# Editing a nanobody against Sequestosome-1

Target, from Sequestosome-1: GPHMSLTVKAYLLGKEDAAREIRRFSFCCSPEPEAEAEAAAGPGPCERLLSRVAALFPALRPGGFQAHYRAERGDLVAFSSDEELTMAMSYVKDDIFRIYIKEK

Starting nanobody: EVQLVESGGGLVQPGGSLTLSCAASGSVSSILVTAWYRQAPGKKRELVAGIDNAGVAGFMDSVKGRFTISRDNAKNSVYLQMNSLRAEDTAVYYCAALLVSDLSKRYWGQGTLVTVSS

In silico complex, binder last:
Amino acid sequence: GPHMSLTVKAYLLGKEDAAREIRRFSFCCSPEPEAEAEAAAGPGPCERLLSRVAALFPALRPGGFQAHYRAERGDLVAFSSDEELTMAMSYVKDDIFRIYIKEK
Amino acid sequence: EVQLVESGGGLVQPGGSLTLSCAASGSVSSILVTAWYRQAPGKKRELVAGIDNAGVAGFMDSVKGRFTISRDNAKNSVYLQMNSLRAEDTAVYYCAALLVSDLSKRYWGQGTLVTVSS
């Protein structure tokens, strides 16, 4: 099937939630995730996403930050699991998945 | 490119249960996430629960432990099981789909009313 990707716009937040740095990247997603058991041994999609974030921002270390999405009321909601990522993806708009990164 | 039809809404007493259904037709193989939203009168619509194409489900905090969500791929349907209902759960519930083939918009059903009242 066709290769599918999601444009991610990641905002590294500083004081008072002001953006210090913004990076964009493509995150691979596929419409047939449960069909192939051979993918079950690798990291889940949330870990893959957060590893990409850590690689893109020089100031970040794996496990040294918390990702958030912006909910309907404008509040930032933390996510760190595949289940929470499913909720975050429900807020994708205009072909862009926006995530907000706070250093721990 | 998809059509969504909700059903299962109705009047129920506090502590009761209801199952909502979302039947999808059209380009259903492109669905990345199917989600349930709700909107109470005078309030903004809020995300309640979602399930991705691998069956991974998520929930808003206030419904965790009370609501579950499931898929039946043979029927192209998603179900929201609502237990231990409270007056605050009263709302019009909407099913929505986000398609990998067109991430610029979300497809919405017409809504189904859930009223929790003693």
């Amino acid at each position: 099937g066709p290769h599918m990707s999601l444009t991610v716009k990641a905002y590294l937040l500083g004081k008072e939630d002001a953006a210090r740095e913004i990076r964009r990247f493509s995150f691979c997603c596929s419409p047939e995730p449960e069909a192939e058991a051979e993918a079950a041994a690798g990291p889940g999609p949330c870990e893959r996403l957060l590893s990409r974030v850590a690689a893109l921002f020089p100031a970040l270390r794996p496990g040294g930050f918390q990702a958030h999405y912006r909910a309907e009321r404008g509040d930032l909601v933390a996510f760190s699991s595949d289940e929470e990522l499913t909720m975050a993806m429900s807020y994708v708009k205009d072909d862009i998945f926006r995530i907000y990164i706070k250093e721990k | 490119e998809v059509q969504l039809v909700e059903s299962g809404g109705g009047l129920v007493q506090p502590g009761g249960s209801l199952t909502l259904s979302c039947a999808a037709s059209g380009s259903v193989s492109s669905i990345l996430v199917t989600a349930w939203y709700r909107q109470a009168p005078g309030k903004k619509r809020e995300l309640v629960a979602g399930i991705d194409n691998a069956g991974v489900a998520g929930f808003m905090d206030s419904v965790k432990g009370r609501f579950t969500i499931s898929r039946d791929n043979a029927k192209n349907s998603v179900y929201l099981q609502m237990n231990s209902l409270r007056a605050e759960d009263t709302a019009v519930y909407y099913c929505a789909a986000l398609l990998v083939s067109d991430l610029s918009k979300r497809y919405w059903g017409q809504g189904t009313l859930v009223t929790v009242s003693s």

The site centres on a target helix that runs from acidic Asp82 and Glu83 through Thr86, Met87, Met89, Ser90 and Tyr91. Beside it lie the target's loop residues Val92 and Asp95 and strand residues Met4 and Leu6. The nanobody engages this surface with its framework and its three binding loops, CDR1 to CDR3.

All structures and binding effects here are inferred by computation, not observed in experiments. Numbering is sequential along each chain, without an antibody scheme, and residues belong to the binder unless assigned to the target. Each variant is compared with the template, the best design so far, and its edits are kept only if it ranks higher.

## 1. p.Val33Phe, p.Ala54Gly and p.Ser104Tyr

Val33 in CDR1 rests against target Met89, Ala54 in CDR2 grazes target Pro33, and the backbone of Ser104 in CDR3 hydrogen-bonds to target Asp95. The predicted verdict on these edits is a loss. The variant cannot be placed reliably. Either new aromatic ring may crowd the interface.

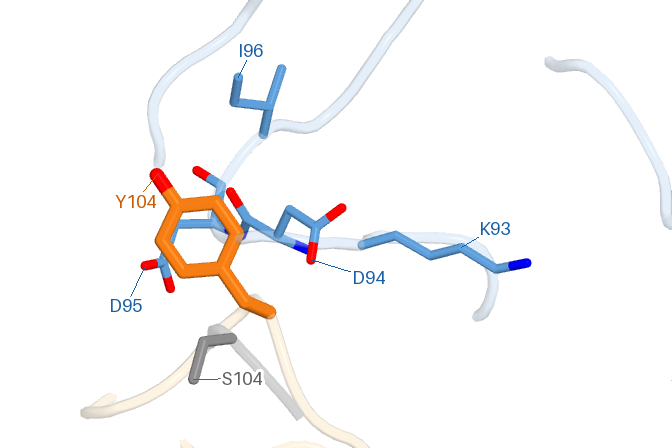
The edit p.Ser104Tyr, laid onto the template's pose, with the old side chain gray, the new one orange and target Lys93 to Ile96 blue. These views use one predicted model apiece and draw its polar contacts as dashes; the description keeps to bonds found in a majority of the models.

## 2. p.Ala35Ser, p.Ser104Ala and p.Arg106Lys

Ala35 in CDR1 just reaches target Ser90. In CDR3, Ser104 bonds through its backbone to target Asp95, and Arg106 hydrogen-bonds to the backbone of target Ser90 and Val92. When these edits are introduced, the modelled complex is tighter, and the variant becomes the template.

Ser35 now hydrogen-bonds to target Ser90. Ala104 keeps the backbone bond, Lys106 keeps the bond to target Ser90, and Asp102 no longer sits near the like charge of target Asp95. The added bond and reduced repulsion may both help, though no edit is isolated.

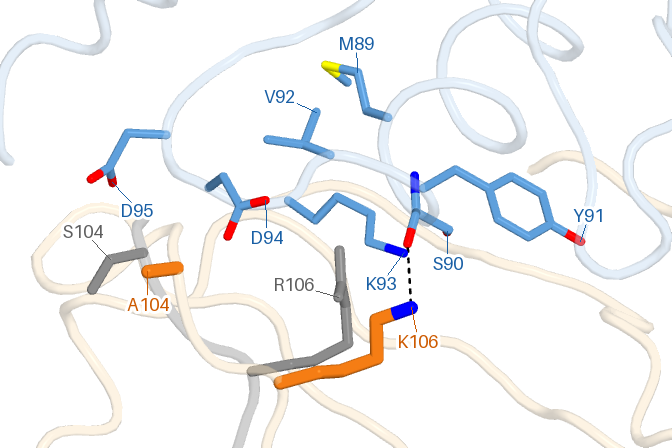
The edits p.Arg106Lys and p.Ser104Ala beside target Ser90, Val92 and Asp95.

## 3. p.Asp52Thr, p.Leu98His and p.Val100Thr

Asp52 in CDR2 skims target Thr86 and Met89, while Leu98 and Val100 in CDR3 lean on target Val92 and Met4, respectively. Given these edits, binding is expected to diminish. No dependable complex emerges. The more polar CDR3 side chains probably suit their hydrophobic partners less well.

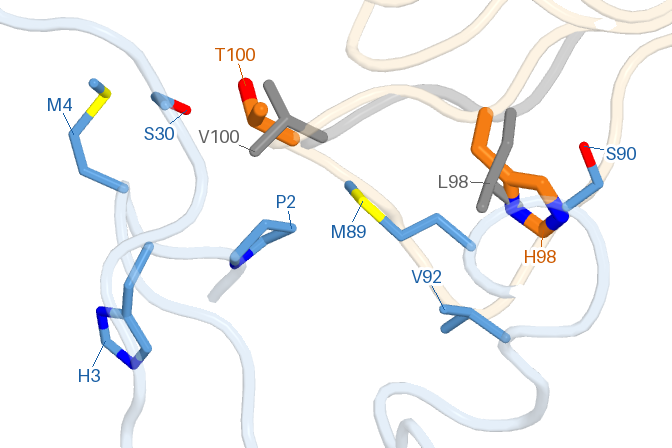
The edits p.Leu98His and p.Val100Thr with target Met4, Met89 and Val92.

## 4. p.Val33Gln, p.Phe59Ile and p.Val100Tyr

Val33 meets target Met89, Val100 meets target Met4, and Phe59 in CDR2 brushes target Met87. Should these edits be adopted, the predicted hold on the target is far weaker. The geometry is uncertain, but a polar amide and a bulky ring may be poor substitutes for compact valines against methionine.

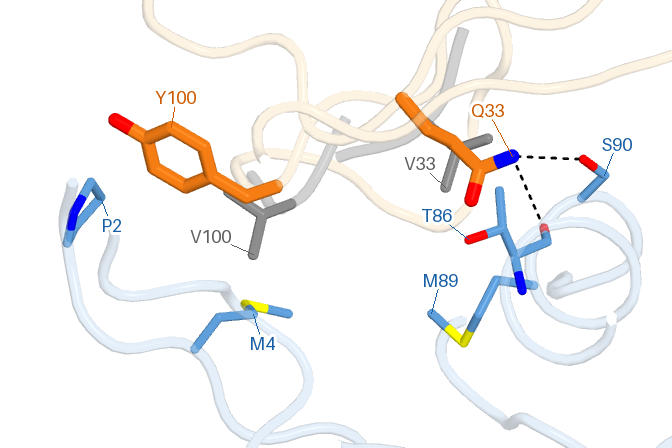
The edits p.Val33Gln and p.Val100Tyr near target Met4 and Met89.

## 5. p.Ser35Ala, p.Asp52Ser and p.Ala57Thr

Ser35 hydrogen-bonds to target Ser90. In CDR2, Asp52 lightly contacts target Thr86 and Met89, and Ala57 grazes target Glu83. Computed affinity following these edits turns out far lower, with no trustworthy structure. Losing the Ser35 hydroxyl plausibly contributes, but the CDR2 edits may share the cost.

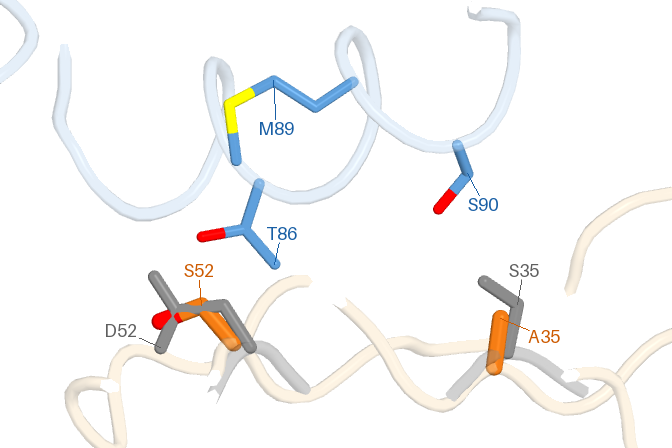
The edits p.Asp52Ser and p.Ser35Ala with target Thr86, Met89 and Ser90.

## 6. p.Gly50His, p.Val56Tyr and p.Leu103Tyr

In CDR2, Gly50 skims target Thr86 and Met87, while Val56 lies against target Asp82 and Glu83 and bonds through its backbone to target Thr86. Leu103 in CDR3 contacts target Leu6 and Asp95, with a backbone bond to the latter. The computed verdict is a large loss. No placement is convincing, perhaps because the added rings keep the surfaces apart.

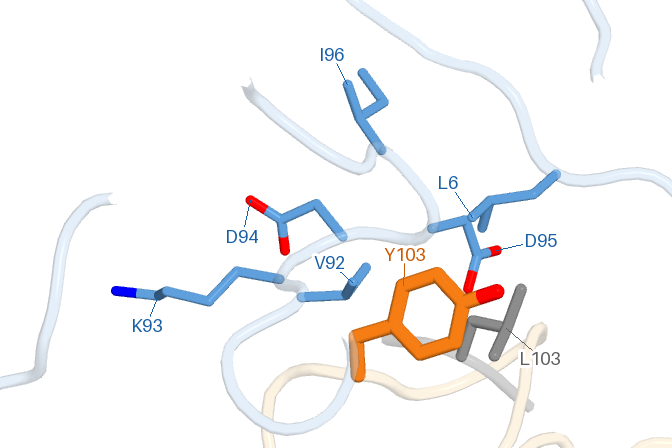
The edit p.Leu103Tyr near target Leu6 and Asp95.

## 7. p.Ser35Glu

Glutamate replaces the serine that bonds to target Ser90. When it is introduced, the predicted complex is much weaker and its arrangement unresolved. A position that accommodates alanine and serine probably lacks the room, or the access to water, for a longer, charged side chain.

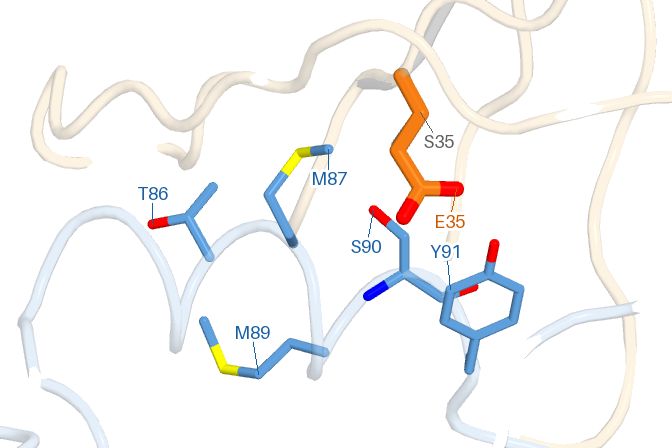
The edit p.Ser35Glu on the template's pose, near target Thr86 and Ser90.

## 8. p.Ala57Ile

Ala57 makes only marginal contact with target Glu83. Given isoleucine here, binding is expected to decline. No reliable contacts are available to explain this, although a side chain that branches near the backbone could strain CDR2.

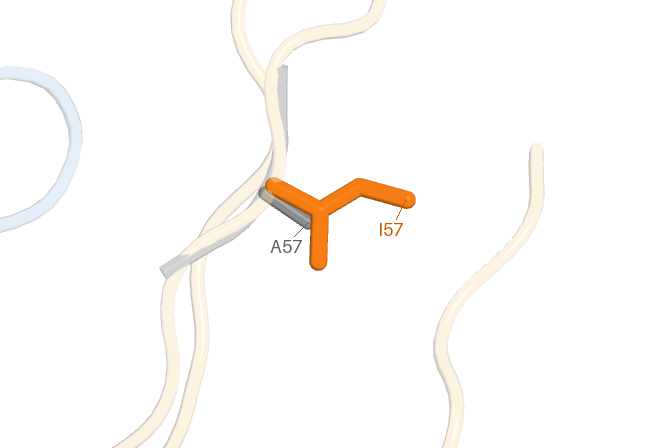
The edit p.Ala57Ile, with no target residue near enough to draw.

## 9. p.Ile31Phe, p.Leu99Ala and p.Leu103Ser

Ile31 in CDR1 grazes target Met4. In CDR3, Leu99 has no lasting target partner, while Leu103 rests on target Leu6 and Asp95 and makes a backbone bond to the latter. Should these edits be adopted, the target is predicted to be held far more tightly. All three enter the template.

Phe31 still only grazes target Met4, Ala99 stays unengaged, and Ser103 just reaches target Asp95. Elsewhere, Leu32 settles against target Met89, and Ala104 trades its backbone bond to target Asp95 for packing. Trimming CDR3 may let the loops seat better, but the edits' contributions cannot be separated.

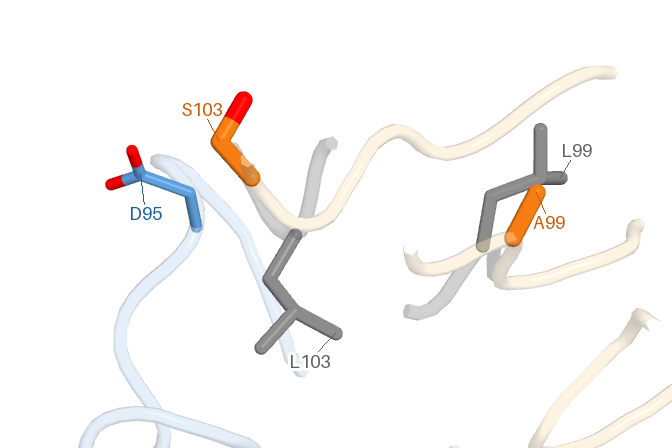
The edits p.Leu103Ser and p.Leu99Ala with target Asp95, the old binder laid onto the new pose.

## 10. p.Asn53Ile, p.Ala54Met and p.Ala57Arg

In CDR2, Asn53 skims target Met4, Ser30 and Pro31, Ala54 has no persistent contact, and Ala57 brushes target Glu83. Predicted affinity following these edits turns out lower.

Met54 packs against target Pro31 and Asp52 gains a hydrogen bond to target Thr86, while Ile53 stays peripheral and Arg57 forms no salt bridge with target Glu83. These contacts do not explain the decline.

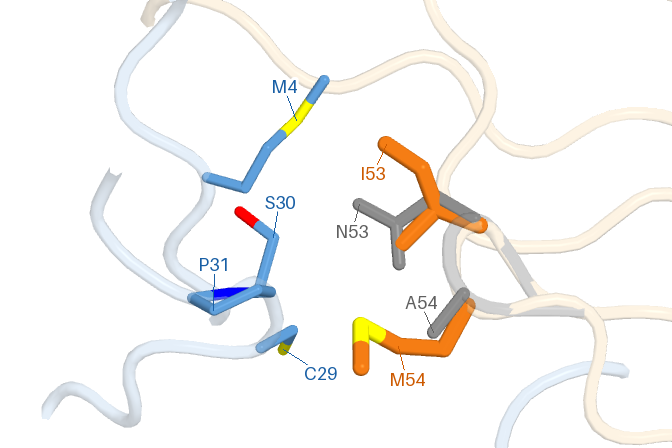
The edits p.Asn53Ile and p.Ala54Met with target Met4, Ser30 and Pro31.

## 11. p.Leu32Gln

Leu32 in CDR1 nestles against target Cys29 and Met89. The modelled verdict on glutamine is a large loss. Gln32 keeps no stable target contact, and the binder shifts. Since the two residues are similar in size, the likely cause is a polar amide facing a hydrophobic patch.

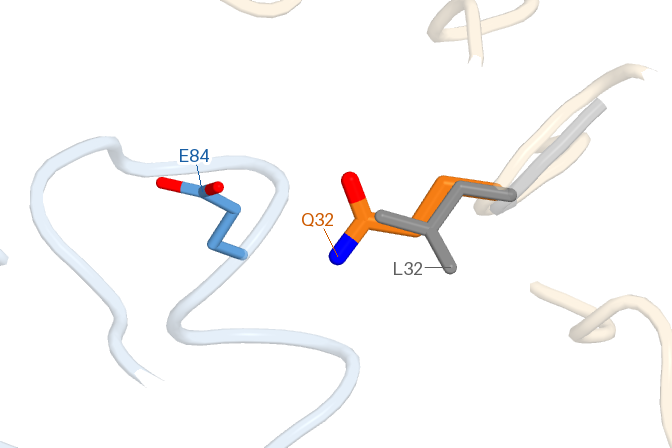
The edit p.Leu32Gln with target Glu84, the old binder laid onto the new pose.

## 12. p.Phe31Val

Phe31 makes only glancing contact with target Met4. When valine is introduced, the computed complex is tighter, and the edit joins the template.

Val31 is just as peripheral, but Leu98 now reaches target Met89, and Ala104 exchanges its packing for a backbone bond to target Asp95. The benefit therefore seems indirect, perhaps through how the loops sit.

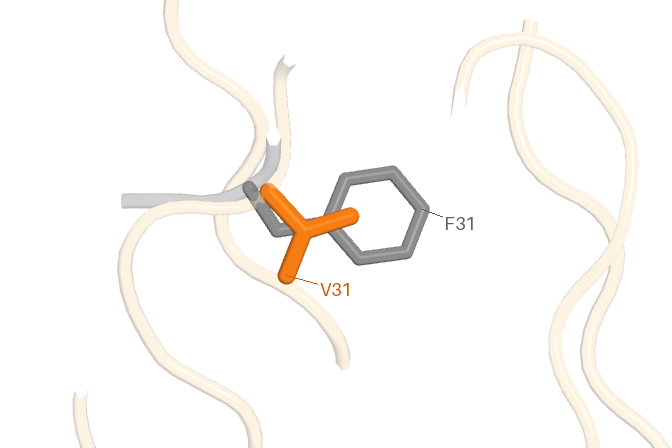
The edit p.Phe31Val, with no target residue within drawing distance.

## 13. p.Val56Arg, p.Ala104Lys and p.Lys106Ile

Val56 contacts target Asp82, Glu83 and Thr86, Ala104 bonds to target Asp95, and Lys106 bonds to the backbone of target Ser90 and Val92. Given these edits, expected binding is greatly diminished, and no credible pose results. Isoleucine cannot donate lysine's side-chain hydrogen bonds, and placing positive charges near the target's acids apparently fails to compensate.

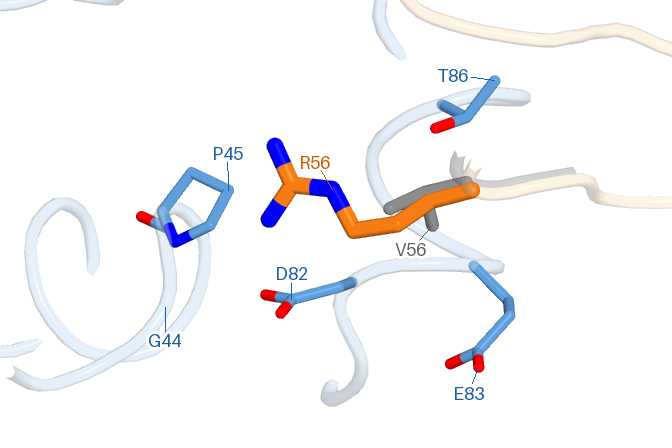
The edit p.Val56Arg on the template's pose, near target Asp82, Glu83 and Thr86.

## 14. p.Gly58Lys

Gly58 in CDR2 skims target Glu83, Thr86 and Met87. Should lysine be adopted, the modelled hold on the target is far weaker. The binder's position becomes uncertain. Despite the nearby negative charge, lysine may not fit, or the backbone may need glycine's flexibility.

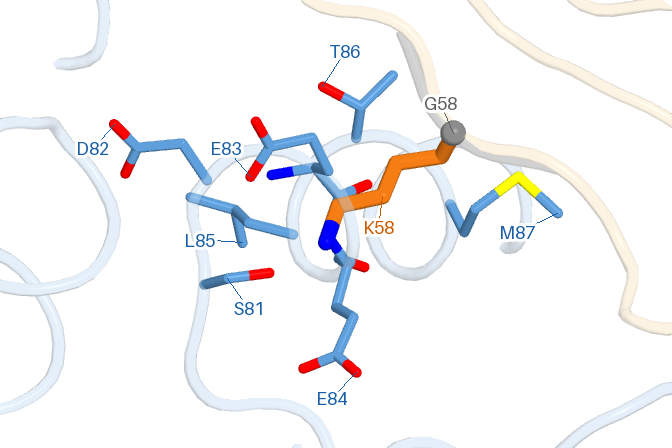
The edit p.Gly58Lys on the template's pose, beside target Glu83, Thr86 and Met87.

## 15. p.Ala57Thr, p.Phe59Tyr and p.Ala104Ser

Ala57 and Phe59 brush target Glu83 and Met87, respectively, and the Ala104 backbone bonds to target Asp95. Predicted affinity following these edits turns out far lower.

Thr57 and Tyr59 keep their light contacts, and Ser104 both packs and hydrogen-bonds with target Asp95. However, Leu98 loses its packing with target Met89, as does Val100 with target Met4, which probably outweighs any polar gain.

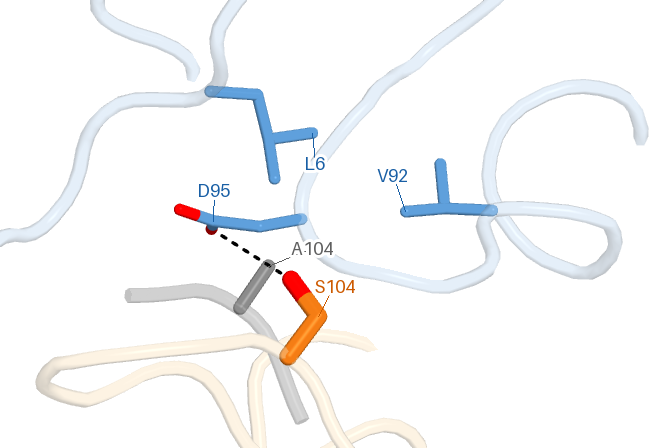
The edit p.Ala104Ser with target Leu6, Val92 and Asp95.

## 16. p.Val100Gln

Val100 lies against target Met4. The predicted verdict on glutamine is a large loss, and no well-defined complex remains. This single edit suggests a need for a compact nonpolar side chain, consistent with the variants carrying threonine or tyrosine here.

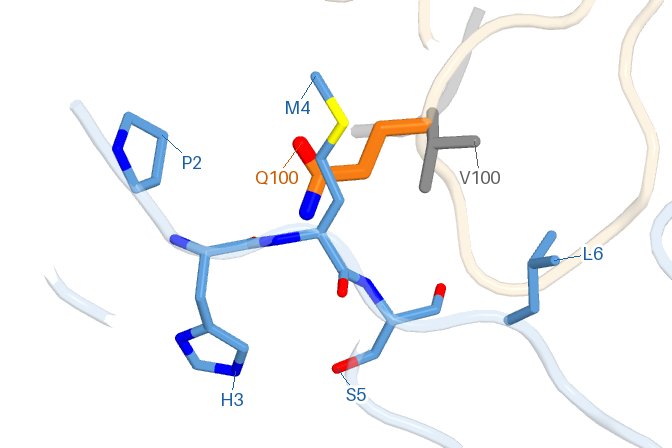
The edit p.Val100Gln on the template's pose, beside target Pro2 to Leu6.

## 17. p.Gly50Leu, p.Ile51Leu and p.Lys106Phe

Gly50 skims target Thr86, Met87 and Ser90, neighbouring Ile51 grazes target Thr86, and Lys106 bonds to the backbone of target Ser90 and Val92. When these edits are introduced, the computed complex is much weaker, with no settled geometry. Crowding at position 50 and loss of the lysine's hydrogen bonds are both plausible causes.

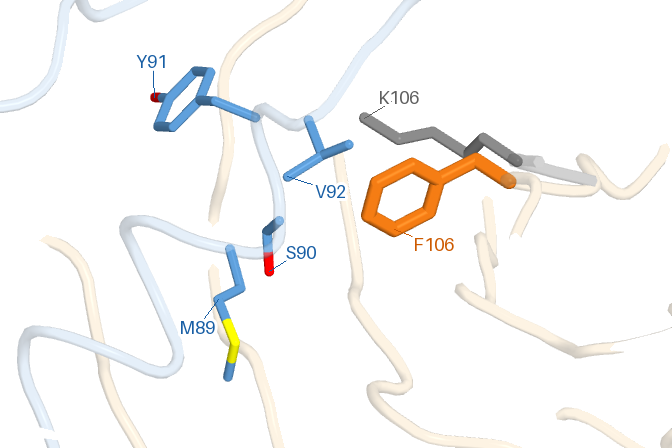
The edit p.Lys106Phe on the template's pose, near target Met89 to Val92.

## 18. p.Gly50Tyr

Gly50, lightly touching target Thr86, Met87 and Ser90, now changes alone. Given tyrosine, binding is expected to fall sharply. As with histidine and leucine here, the binder cannot be positioned with confidence, suggesting that the target helix leaves no room for bulk.

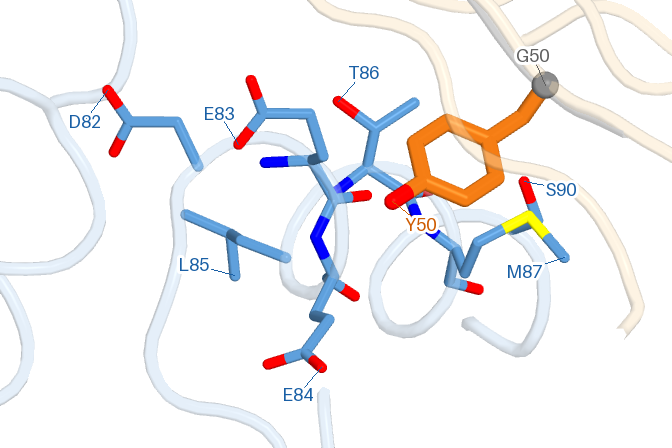
The edit p.Gly50Tyr on the template's pose, beside target Thr86, Met87 and Ser90.

## 19. p.Ser30Thr, p.Leu32Ile and p.Ser103Ala

Ser30 in CDR1 grazes target Met4, Ser103 grazes target Asp95, and Leu32 sits among target Met4, Leu6, Cys29 and Met89. Should these edits be adopted, the target is predicted to be held more weakly.

Thr30 loses its contact, Ala103 remains marginal, and Ala104 gains packing with target Asp95. Ile32 retains only target Cys29, so leucine's shape may matter as well as its hydrophobicity, although that edit is not isolated.

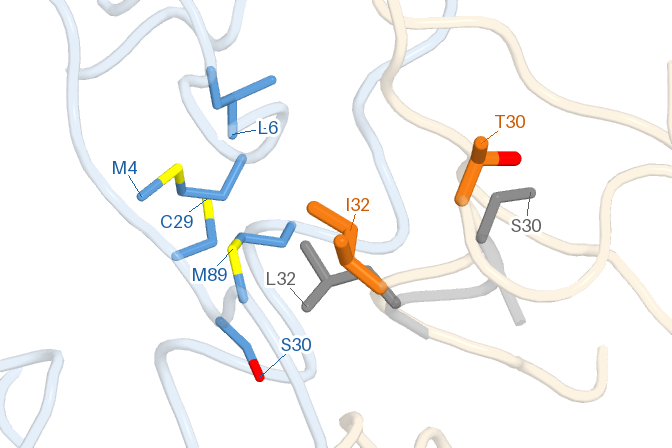
The edits p.Leu32Ile and p.Ser30Thr with target Met4, Leu6, Cys29 and Met89.

## The resulting design

Variant 12 is the best overall, with predicted binding far better than the start. It carries p.Ile31Val, p.Ala35Ser, p.Leu99Ala, p.Leu103Ser, p.Ser104Ala and p.Arg106Lys.

Final nanobody: EVQLVESGGGLVQPGGSLTLSCAASGSVSSVLVTSWYRQAPGKKRELVAGIDNAGVAGFMDSVKGRFTISRDNAKNSVYLQMNSLRAEDTAVYYCAALAVSDSAKKYWGQGTLVTVSS

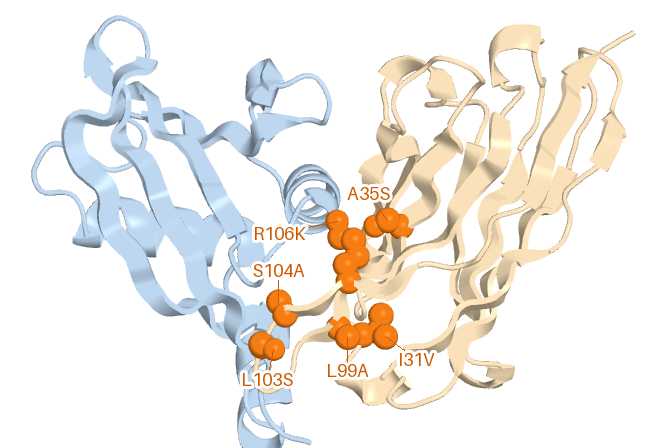
The final complex, with the target pale blue, the binder pale orange and side chains that differ from the start as orange spheres.

The predictions favor aliphatic side chains against the target's hydrophobic patch: Leu32 against target Met4, Leu6, Cys29 and Met89, Val33 against target Met89, Leu98 against target Met89 and Val92, and Val100 against target Met4. Val56 and the untested framework residues Tyr37 and Leu47 line the target helix.

For polar contacts, they favor a small hydroxyl at position 35 for target Ser90, a donor such as Lys106 for the backbone of target Ser90 and Val92, and alanine at 104, whose backbone reaches target Asp95.

They disfavor bulk at Gly50 and Gly58, larger residues at Ala57, a long acidic side chain at 35, and polar replacements for Leu32 or Val100. On this surface, predicted binding appears to depend more on close fit than on added charge.